Side-chain changes in a minibinder against a flavin reductase like protein

The target was a bacterial flavin reductase like domain-containing protein.

Target sequence: MNNCEEEIYKAISKFSYGLYIVSSREGEKPNGQVANTVFQTTACPPGIAVSISKNNLTHVCIADSGLYSVSVLAQDSPMPFIGLFGFRTGRDINKFEKISFKTLGGCPAVTEHSLSIATVKVNKAVDMATHTLFIGEVTAAETLRDGVPLTYEYYKTVKHGMTQKNATTFAPATK

Starting sequence of the 64-residue minibinder: SDAFDEFVELFEELKNNKELREQLSYDALDVAAEYVNGIIDAEEASKLLREVVEKYKEKFKEFQ

Computed backbone of the complex, before any changes:
Amino acid sequence: MNNCEEEIYKAISKFSYGLYIVSSREGEKPNGQVANTVFQTTACPPGIAVSISKNNLTHVCIADSGLYSVSVLAQDSPMPFIGLFGFRTGRDINKFEKISFKTLGGCPAVTEHSLSIATVKVNKAVDMATHTLFIGEVTAAETLRDGVPLTYEYYKTVKHGMTQKNATTFAPATK
Amino acid sequence: SDAFDEFVELFEELKNNKELREQLSYDALDVAAEYVNGIIDAEEASKLLREVVEKYKEKFKEFQ
């Protein structure tokens, strides 16, 4: 890795992200994945974009249905729940069999460990090399409970804070 | 045994050690993020998750 590339990745690593479950369906079969690359595009009408790897089944589902939902995870979401959507492929199991979800605006939306849900009707799909940026308008939404949203920075801050206090011996990750 | 199943089992064993449980979770989340973003494939994600599990199994033994 050259010095210029290292500085680019170091700089963009400062970006902050929420953590979400992005769900969709292939026909009537629901699927979803954890995602951090969700952001609001417009306020009026309310627009959202998500970047999804072309290798993921959720990509197929969104392309097929033209819909996705975003579930805003609560800060206290247990990692096994997140990991179901982060490590398991819906090609092998039905992730939705044993979790709480509802149909919102024609799209499955995870309600378990979620503060709110929103369904997006895709109106643009921008082809990136490895990903598609699915952009659309929020057509249905529901607030489920009060709480603190989970962020990727929260996990980094908690681990970093505890490690920094005690860990001159902690080896940094290298790439 | 499946790497994610091993992770879940360790996560439950650590239910009374919040600090270690959170550290385990953070390391696993990093692997999951790399996998869902296509940086690593399923085979590499499984390998890395097993390494995370083993790391925290060793730390848990030191805690006892």

Every structure and every verdict on binding here came from computed predictions, not from measurement.

1. The first trial changed binder Leu49 to Trp, and the variant scored far below the starting design. In helix 3, the leucine had rested against target Phe87. With tryptophan there was no reliable model of the complex, so crowding by the larger ring was only a plausible explanation. The starting design remained the parent sequence, the best so far and the base for the next mutation.

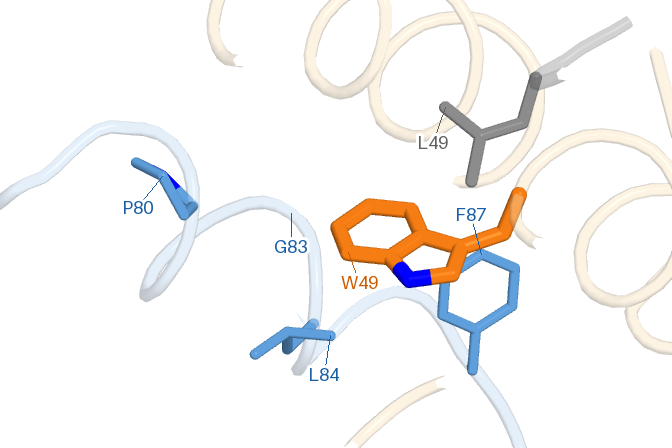
Binder Leu49 to Trp near target Pro80, Gly83, Leu84 and Phe87, with the old side chain gray, the new one orange and target residues blue. Throughout, dashed lines are the polar contacts of just the one model drawn; the text counts only contacts that most of the models share.

2. In helix 1 of the binder, Phe11 to Gly was predicted to be very harmful. The phenylalanine had covered target Pro80, and aromatic rings often pair well with proline. Glycine offered no such surface and also tends to destabilize helices. Either could have mattered, but the variant could not be placed with confidence, and it was dropped.

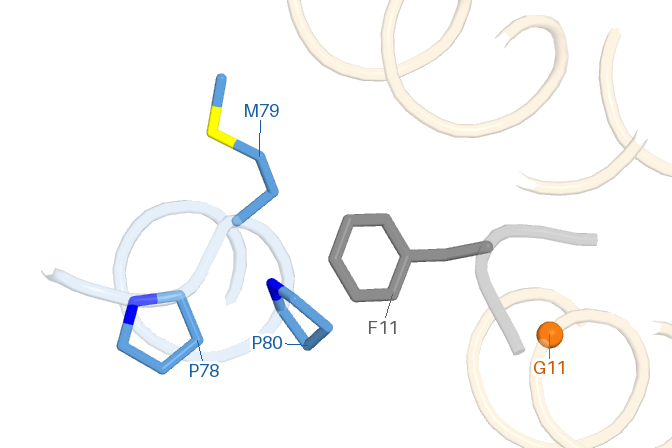
Binder Phe11 to Gly, with target Pro78, Met79 and Pro80.

3. With binder Asp5 to Leu, also in helix 1, predicted affinity decreased sharply. The aspartate had formed a salt bridge with target Arg88, which an uncharged leucine could not replace. The new binding geometry was uncertain, but the result suggested that this charge pair mattered. Asp5 stayed.

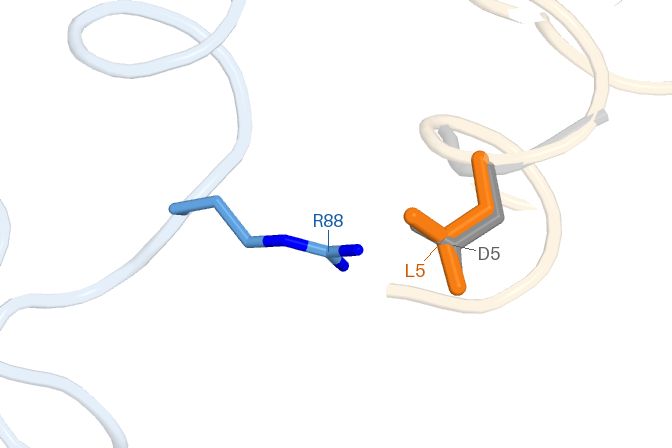
Binder Asp5 to Leu, laid onto the parent's pose beside target Arg88.

4. Binder Phe11 to Ile scored far below the parent sequence. Isoleucine kept a hydrophobic group at the position that had met target Pro80, yet no convincing pose emerged. Taken with the glycine trial, this suggested that greasiness alone was insufficient and that the reach or flat face of the ring was needed.

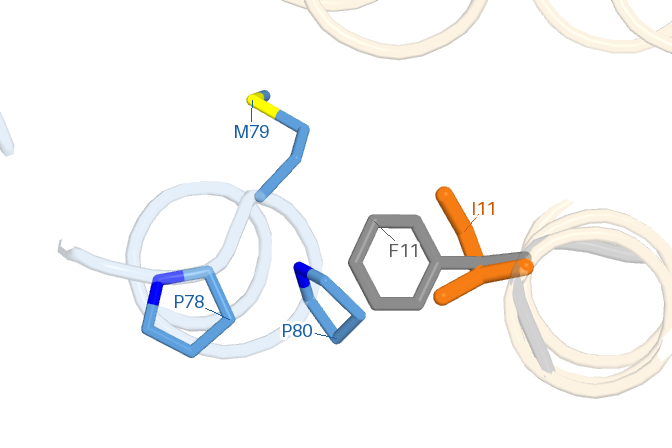
Target Pro78, Met79 and Pro80 around the binder mutation Phe11 to Ile.

5. Changing Tyr35 to Arg in binder helix 2 increased predicted affinity. The tyrosine had lain against target Phe87. Arginine preserved that contact and added a hydrogen bond to the backbone of target Gly86. Its long chain can pack against a ring while its tip donates to a carbonyl oxygen, which probably explained the gain. Arg35 became part of the parent sequence.

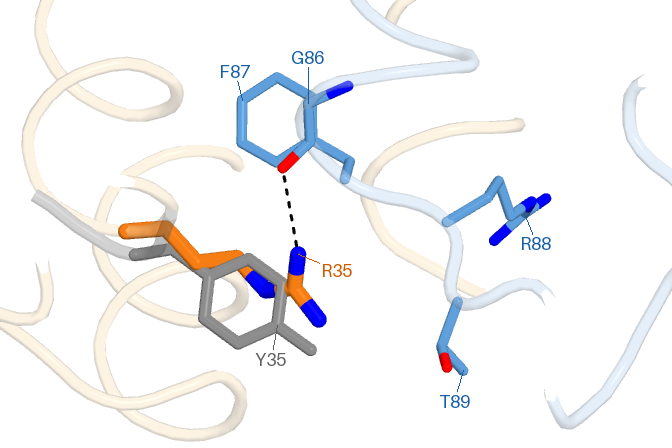
Binder Tyr35 to Arg, with target Gly86, Phe87, Arg88 and Thr89.

6. A binder carrying Val8 to Met was predicted to bind much worse than the new parent sequence. This helix 1 valine had only grazed target Pro80. Methionine made fuller contact with the proline, but binder Arg35 lost its packing against target Phe87. The longer side chain may have shifted the binder, buying a local contact at a greater cost elsewhere.

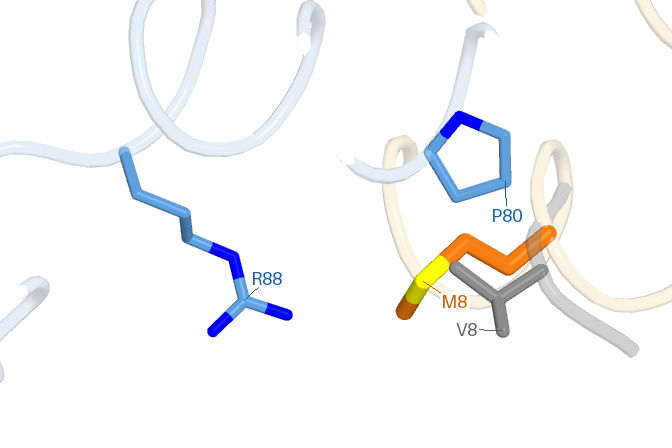
Binder Val8 to Met, shown with target Pro80 and Arg88.

7. At the same binder position, Val8 to Ile was predicted to be harmful. Isoleucine also reached target Pro80, and again binder Arg35 came away from target Phe87, while binder Ala28 lost contact with target Met79. Both enlargements thus appeared to disturb the seating of helix 2, and the parent sequence kept its valine.

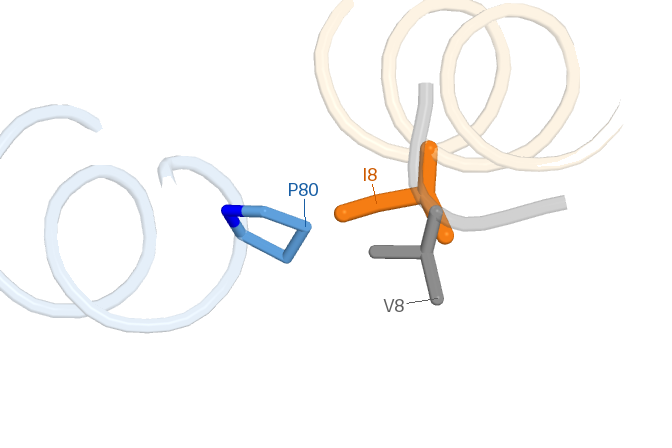
Binder Val8 to Ile beside target Pro80.

8. Back in binder helix 3, Leu49 to Tyr brought a large decrease in predicted affinity. Leucine had touched target Phe87, whereas the tyrosine variant had no dependable placement on the target. As with tryptophan, the likely reading was that a bulky aromatic group did not fit the space the leucine filled. Leu49 was retained.

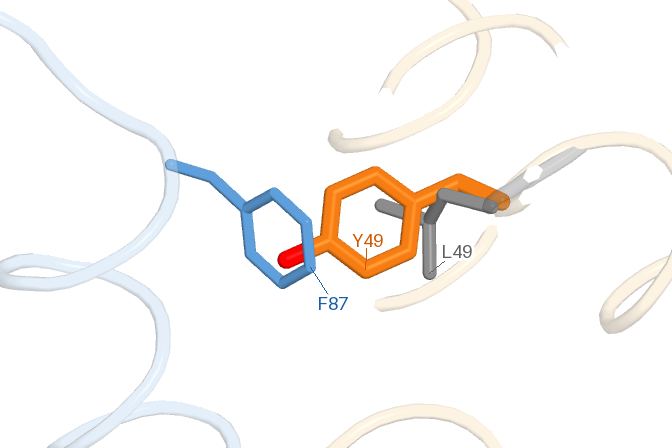
Binder Leu49 to Tyr, superimposed on the parent's pose near target Phe87.

9. Binder Phe4 to Ile, near the start of helix 1, scored far below the parent sequence. The phenylalanine had spread across target Pro80, Gly83, Leu84, Phe87 and Arg88. Isoleucine is shorter and branches close to the backbone, so it may have been unable to span that patch, although the modelled complex was too uncertain to show this.

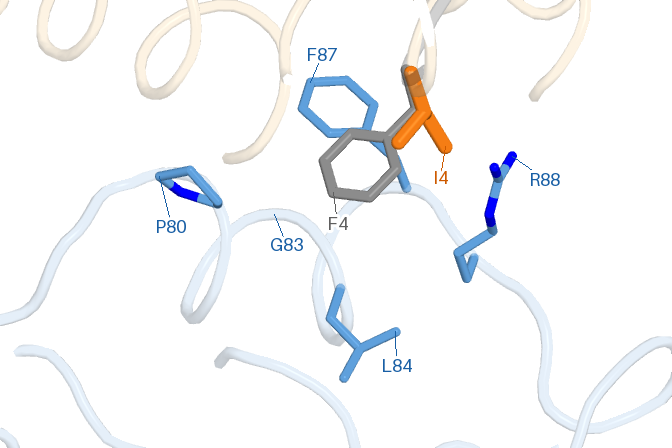
Binder Phe4 to Ile, laid onto the parent's pose with target Pro80, Gly83, Leu84, Phe87 and Arg88.

10. The mutation Leu29 to Glu, in the middle of binder helix 2, was predicted to be strongly harmful. Leucine had nestled against target Met79 and Tyr155. The variant yielded no trustworthy pose, perhaps because a carboxylate would have to shed water to sit on that largely hydrophobic surface. The parent sequence was unchanged.

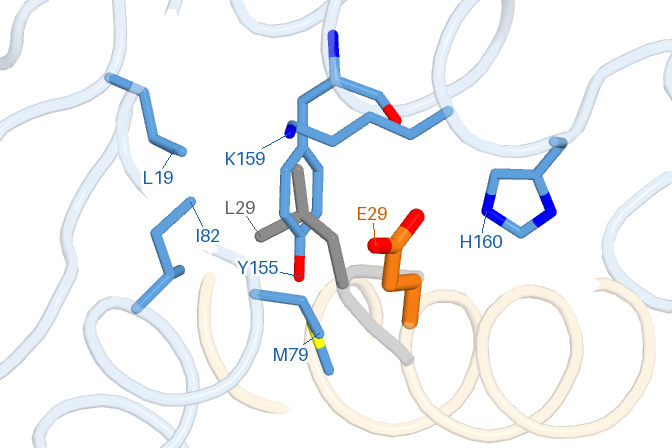
Binder Leu29 to Glu among target Leu19, Met79, Ile82, Tyr155, Lys159 and His160.

11. Predicted affinity decreased steeply with binder Ala32 to Leu. The alanine's methyl group had sat against target Gly86 and Phe87, where the absence of a glycine side chain presumably let helix 2 approach closely. Leucine probably needed more room than was available, though no reliable structure confirmed a clash. Ala32 stayed.

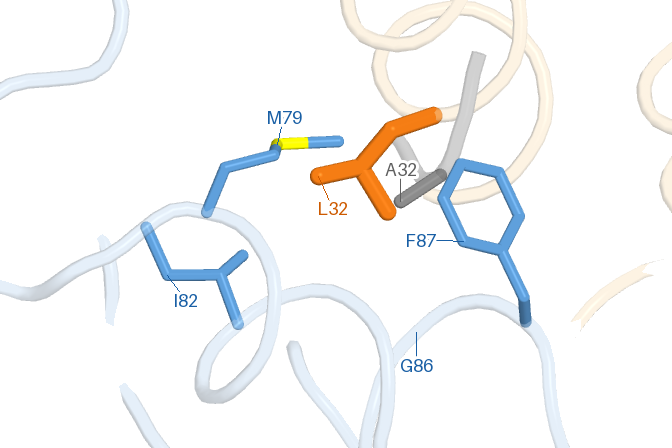
Binder Ala32 to Leu, with target Met79, Ile82, Gly86 and Phe87.

12. Binder Phe4 to Met scored about level with the parent sequence. Methionine held the contacts with target Pro80, Gly83, Phe87 and Arg88 but gave up Leu84. Elsewhere, binder Val8, Phe11 and Leu29 picked up target Pro80, Pro78 and Leu19, respectively. A long, flexible chain apparently could stand in for the ring where isoleucine could not. With no clear gain, Phe4 was kept.

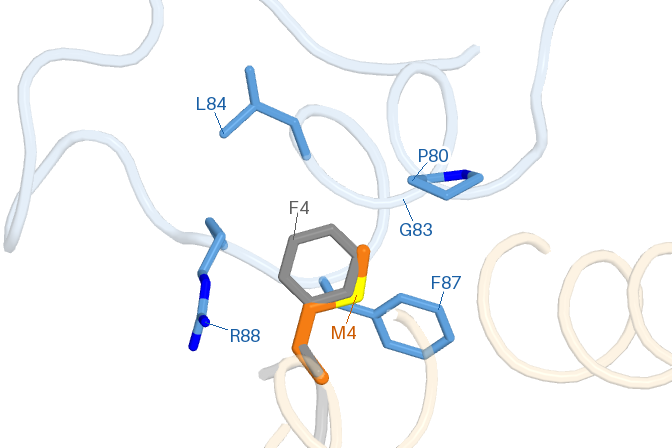
Binder Phe4 to Met amid target Pro80, Gly83, Leu84, Phe87 and Arg88.

13. Early in binder helix 2, Glu22 to Met was predicted to be helpful. Glutamate had made no consistent contact with the target, whereas methionine settled against target Tyr155, Val158 and Met162. Binder Glu19 also gained contact with target Met162, and binder Leu29 with target Leu19. Covering a hydrophobic patch poorly suited to a charged group was the likely benefit. Met22 joined Arg35 in the parent sequence.

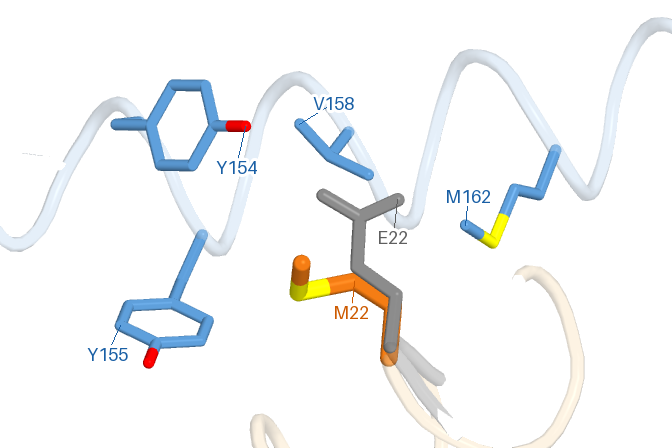
Binder Glu22 to Met, with target Tyr154, Tyr155, Val158 and Met162.

14. With Ala33 to Leu, further along helix 2, the binder was predicted to bind far better. Alanine had scarcely reached target Tyr152. Leucine packed against that tyrosine and against target Leu19, Val34 and Asn36, apparently filling a mostly nonpolar hollow. Binder Leu29 lost its own contact with target Leu19, seemingly a modest price. Leu33 was carried forward in the parent sequence.

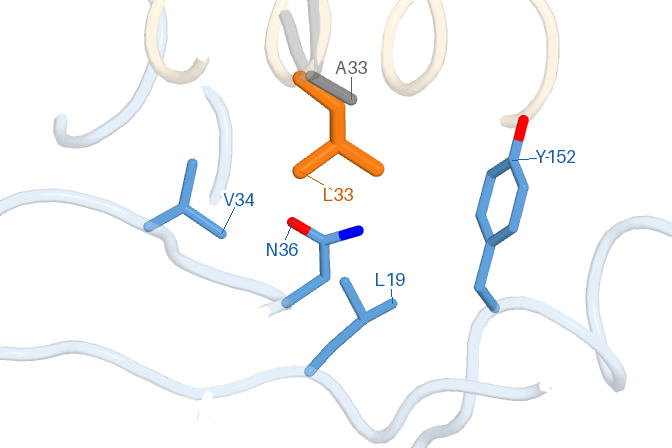
Target Leu19, Val34, Asn36 and Tyr152 around the binder mutation Ala33 to Leu.

15. Binder Arg35 to Lys left predicted affinity essentially unchanged. Lysine still leaned on target Phe87 but lacked the hydrogen bond to the backbone of target Gly86. That bond alone therefore seemed unlikely to explain arginine's advantage over tyrosine, and the flexibility or positive charge shared with lysine may have counted for more. The parent sequence kept Arg35.

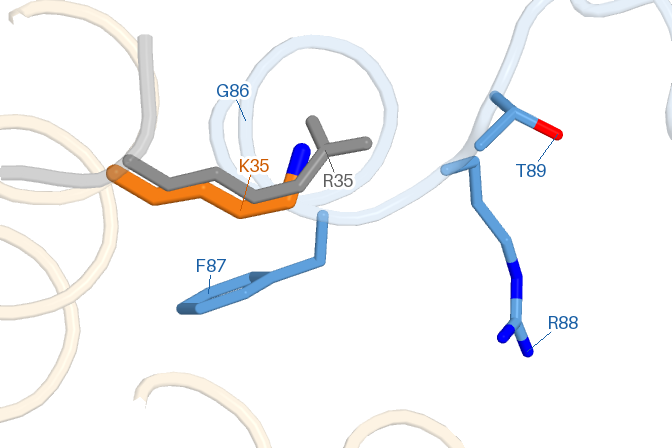
Binder Arg35 to Lys near target Gly86, Phe87, Arg88 and Thr89.

16. In binder helix 1, Phe11 to Tyr was predicted to be harmless, though no improvement. Phenylalanine now touched target Pro78 and Pro80, and tyrosine retained only Pro80. Set against glycine and isoleucine, this supported the idea that an aromatic ring on that proline was the important feature. Phe11 remained.

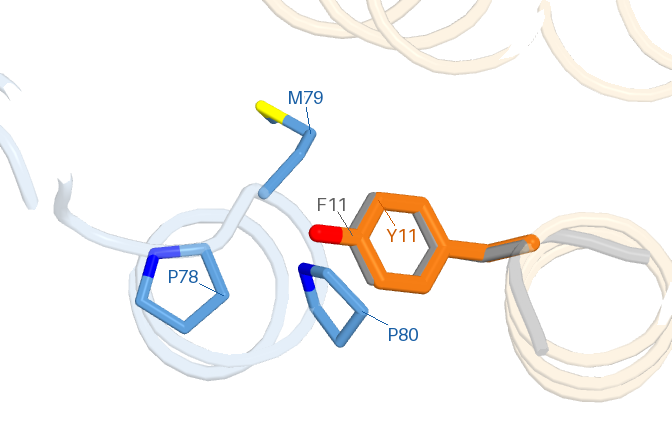
Binder Phe11 to Tyr, shown with target Pro78, Met79 and Pro80.

17. The binder variant Leu29 to Ile was predicted to bind about as well as the parent sequence. Isoleucine maintained the packing against target Met79 and Tyr155 and lost Tyr152, while binder Met22 gained target Tyr154. Given the glutamate result, hydrophobic character seemed to matter more here than exact branching. The mutation was not adopted.

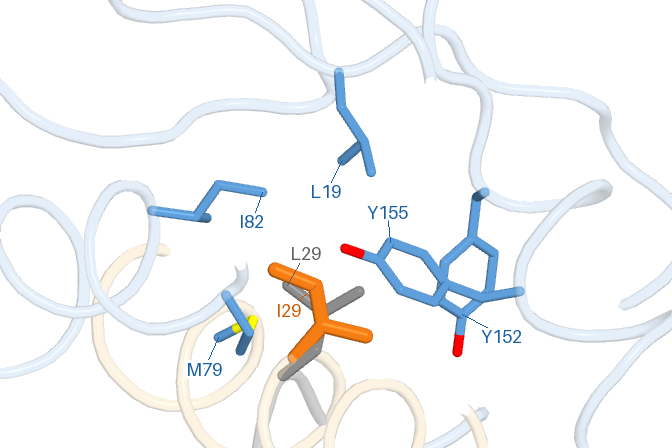
Binder Leu29 to Ile among target Leu19, Met79, Ile82, Tyr152 and Tyr155.

18. Predicted affinity held steady with Asn37 to Asp, late in binder helix 2. Asparagine had made a hydrogen bond to target Asn36 and a backbone hydrogen bond with target His131. Aspartate preserved only the latter, suggesting that the bond to Asn36 contributed little. The binder kept Asn37.

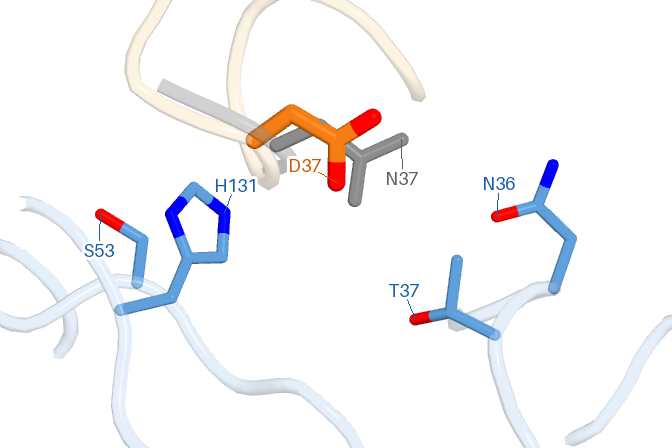
Binder Asn37 to Asp, with target Asn36, Thr37, Ser53 and His131.

19. Binder Val31 to Ile scored neither clearly above nor below the parent sequence. Both side chains reached from helix 2 to target Phe87, and the extra carbon found no new partner. The position apparently had room for it but offered no reward, so Val31 stayed.

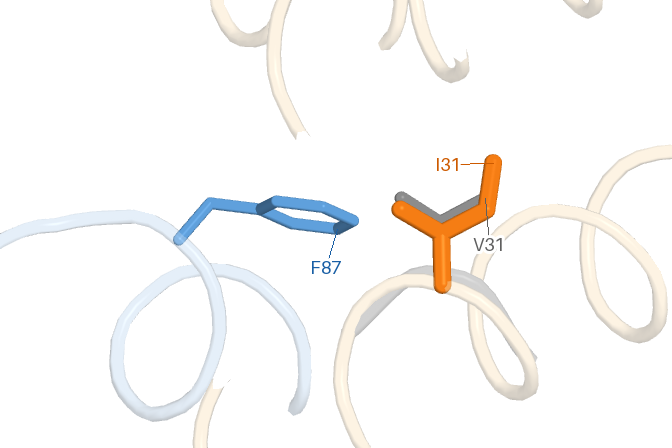
Binder Val31 to Ile beside target Phe87.

The best design overall combined Glu22 to Met, Ala33 to Leu and Tyr35 to Arg. It was predicted to bind far better than the starting design, and its interface was modelled with confidence.

Final sequence: SDAFDEFVELFEELKNNKELRMQLSYDALDVALERVNGIIDAEEASKLLREVVEKYKEKFKEFQ

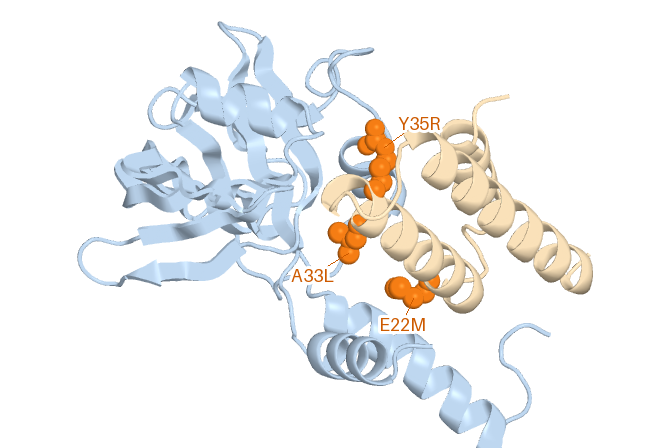
The whole final complex, with the target pale blue, the binder pale orange and the side chains that differ from the start as orange spheres.

Taken together, the predictions favored a closely fitted hydrophobic face on binder helices 1 and 2, supported by charged side chains. On helix 1, they favored phenylalanine or methionine at position 4 to span the target surface from Pro80 to Arg88, aspartate at 5 to pair with target Arg88, and an aromatic ring at 11 over target Pro80.

On helix 2, they favored methionine at 22 against target Tyr155 and Val158, leucine or isoleucine at 29 against target Met79 and Tyr155, and leucine at 33, the largest predicted gain, against target Leu19, Val34, Asn36 and Tyr152. Around target Gly86 and Phe87, the preferred binder residues were valine or isoleucine at 31, a small alanine at 32, a long, positively charged arginine or lysine at 35, and leucine at 49 from helix 3.

The binder changes to avoid, by these predictions, were added bulk at 8, 32 or 49, a negative charge at 29, isoleucine at 4, leucine in place of the acid at 5, and loss of the ring at 11. New hydrophobic contact was favored where the target appeared to have space for it, and disfavored where it seemed to unseat the rest of the interface.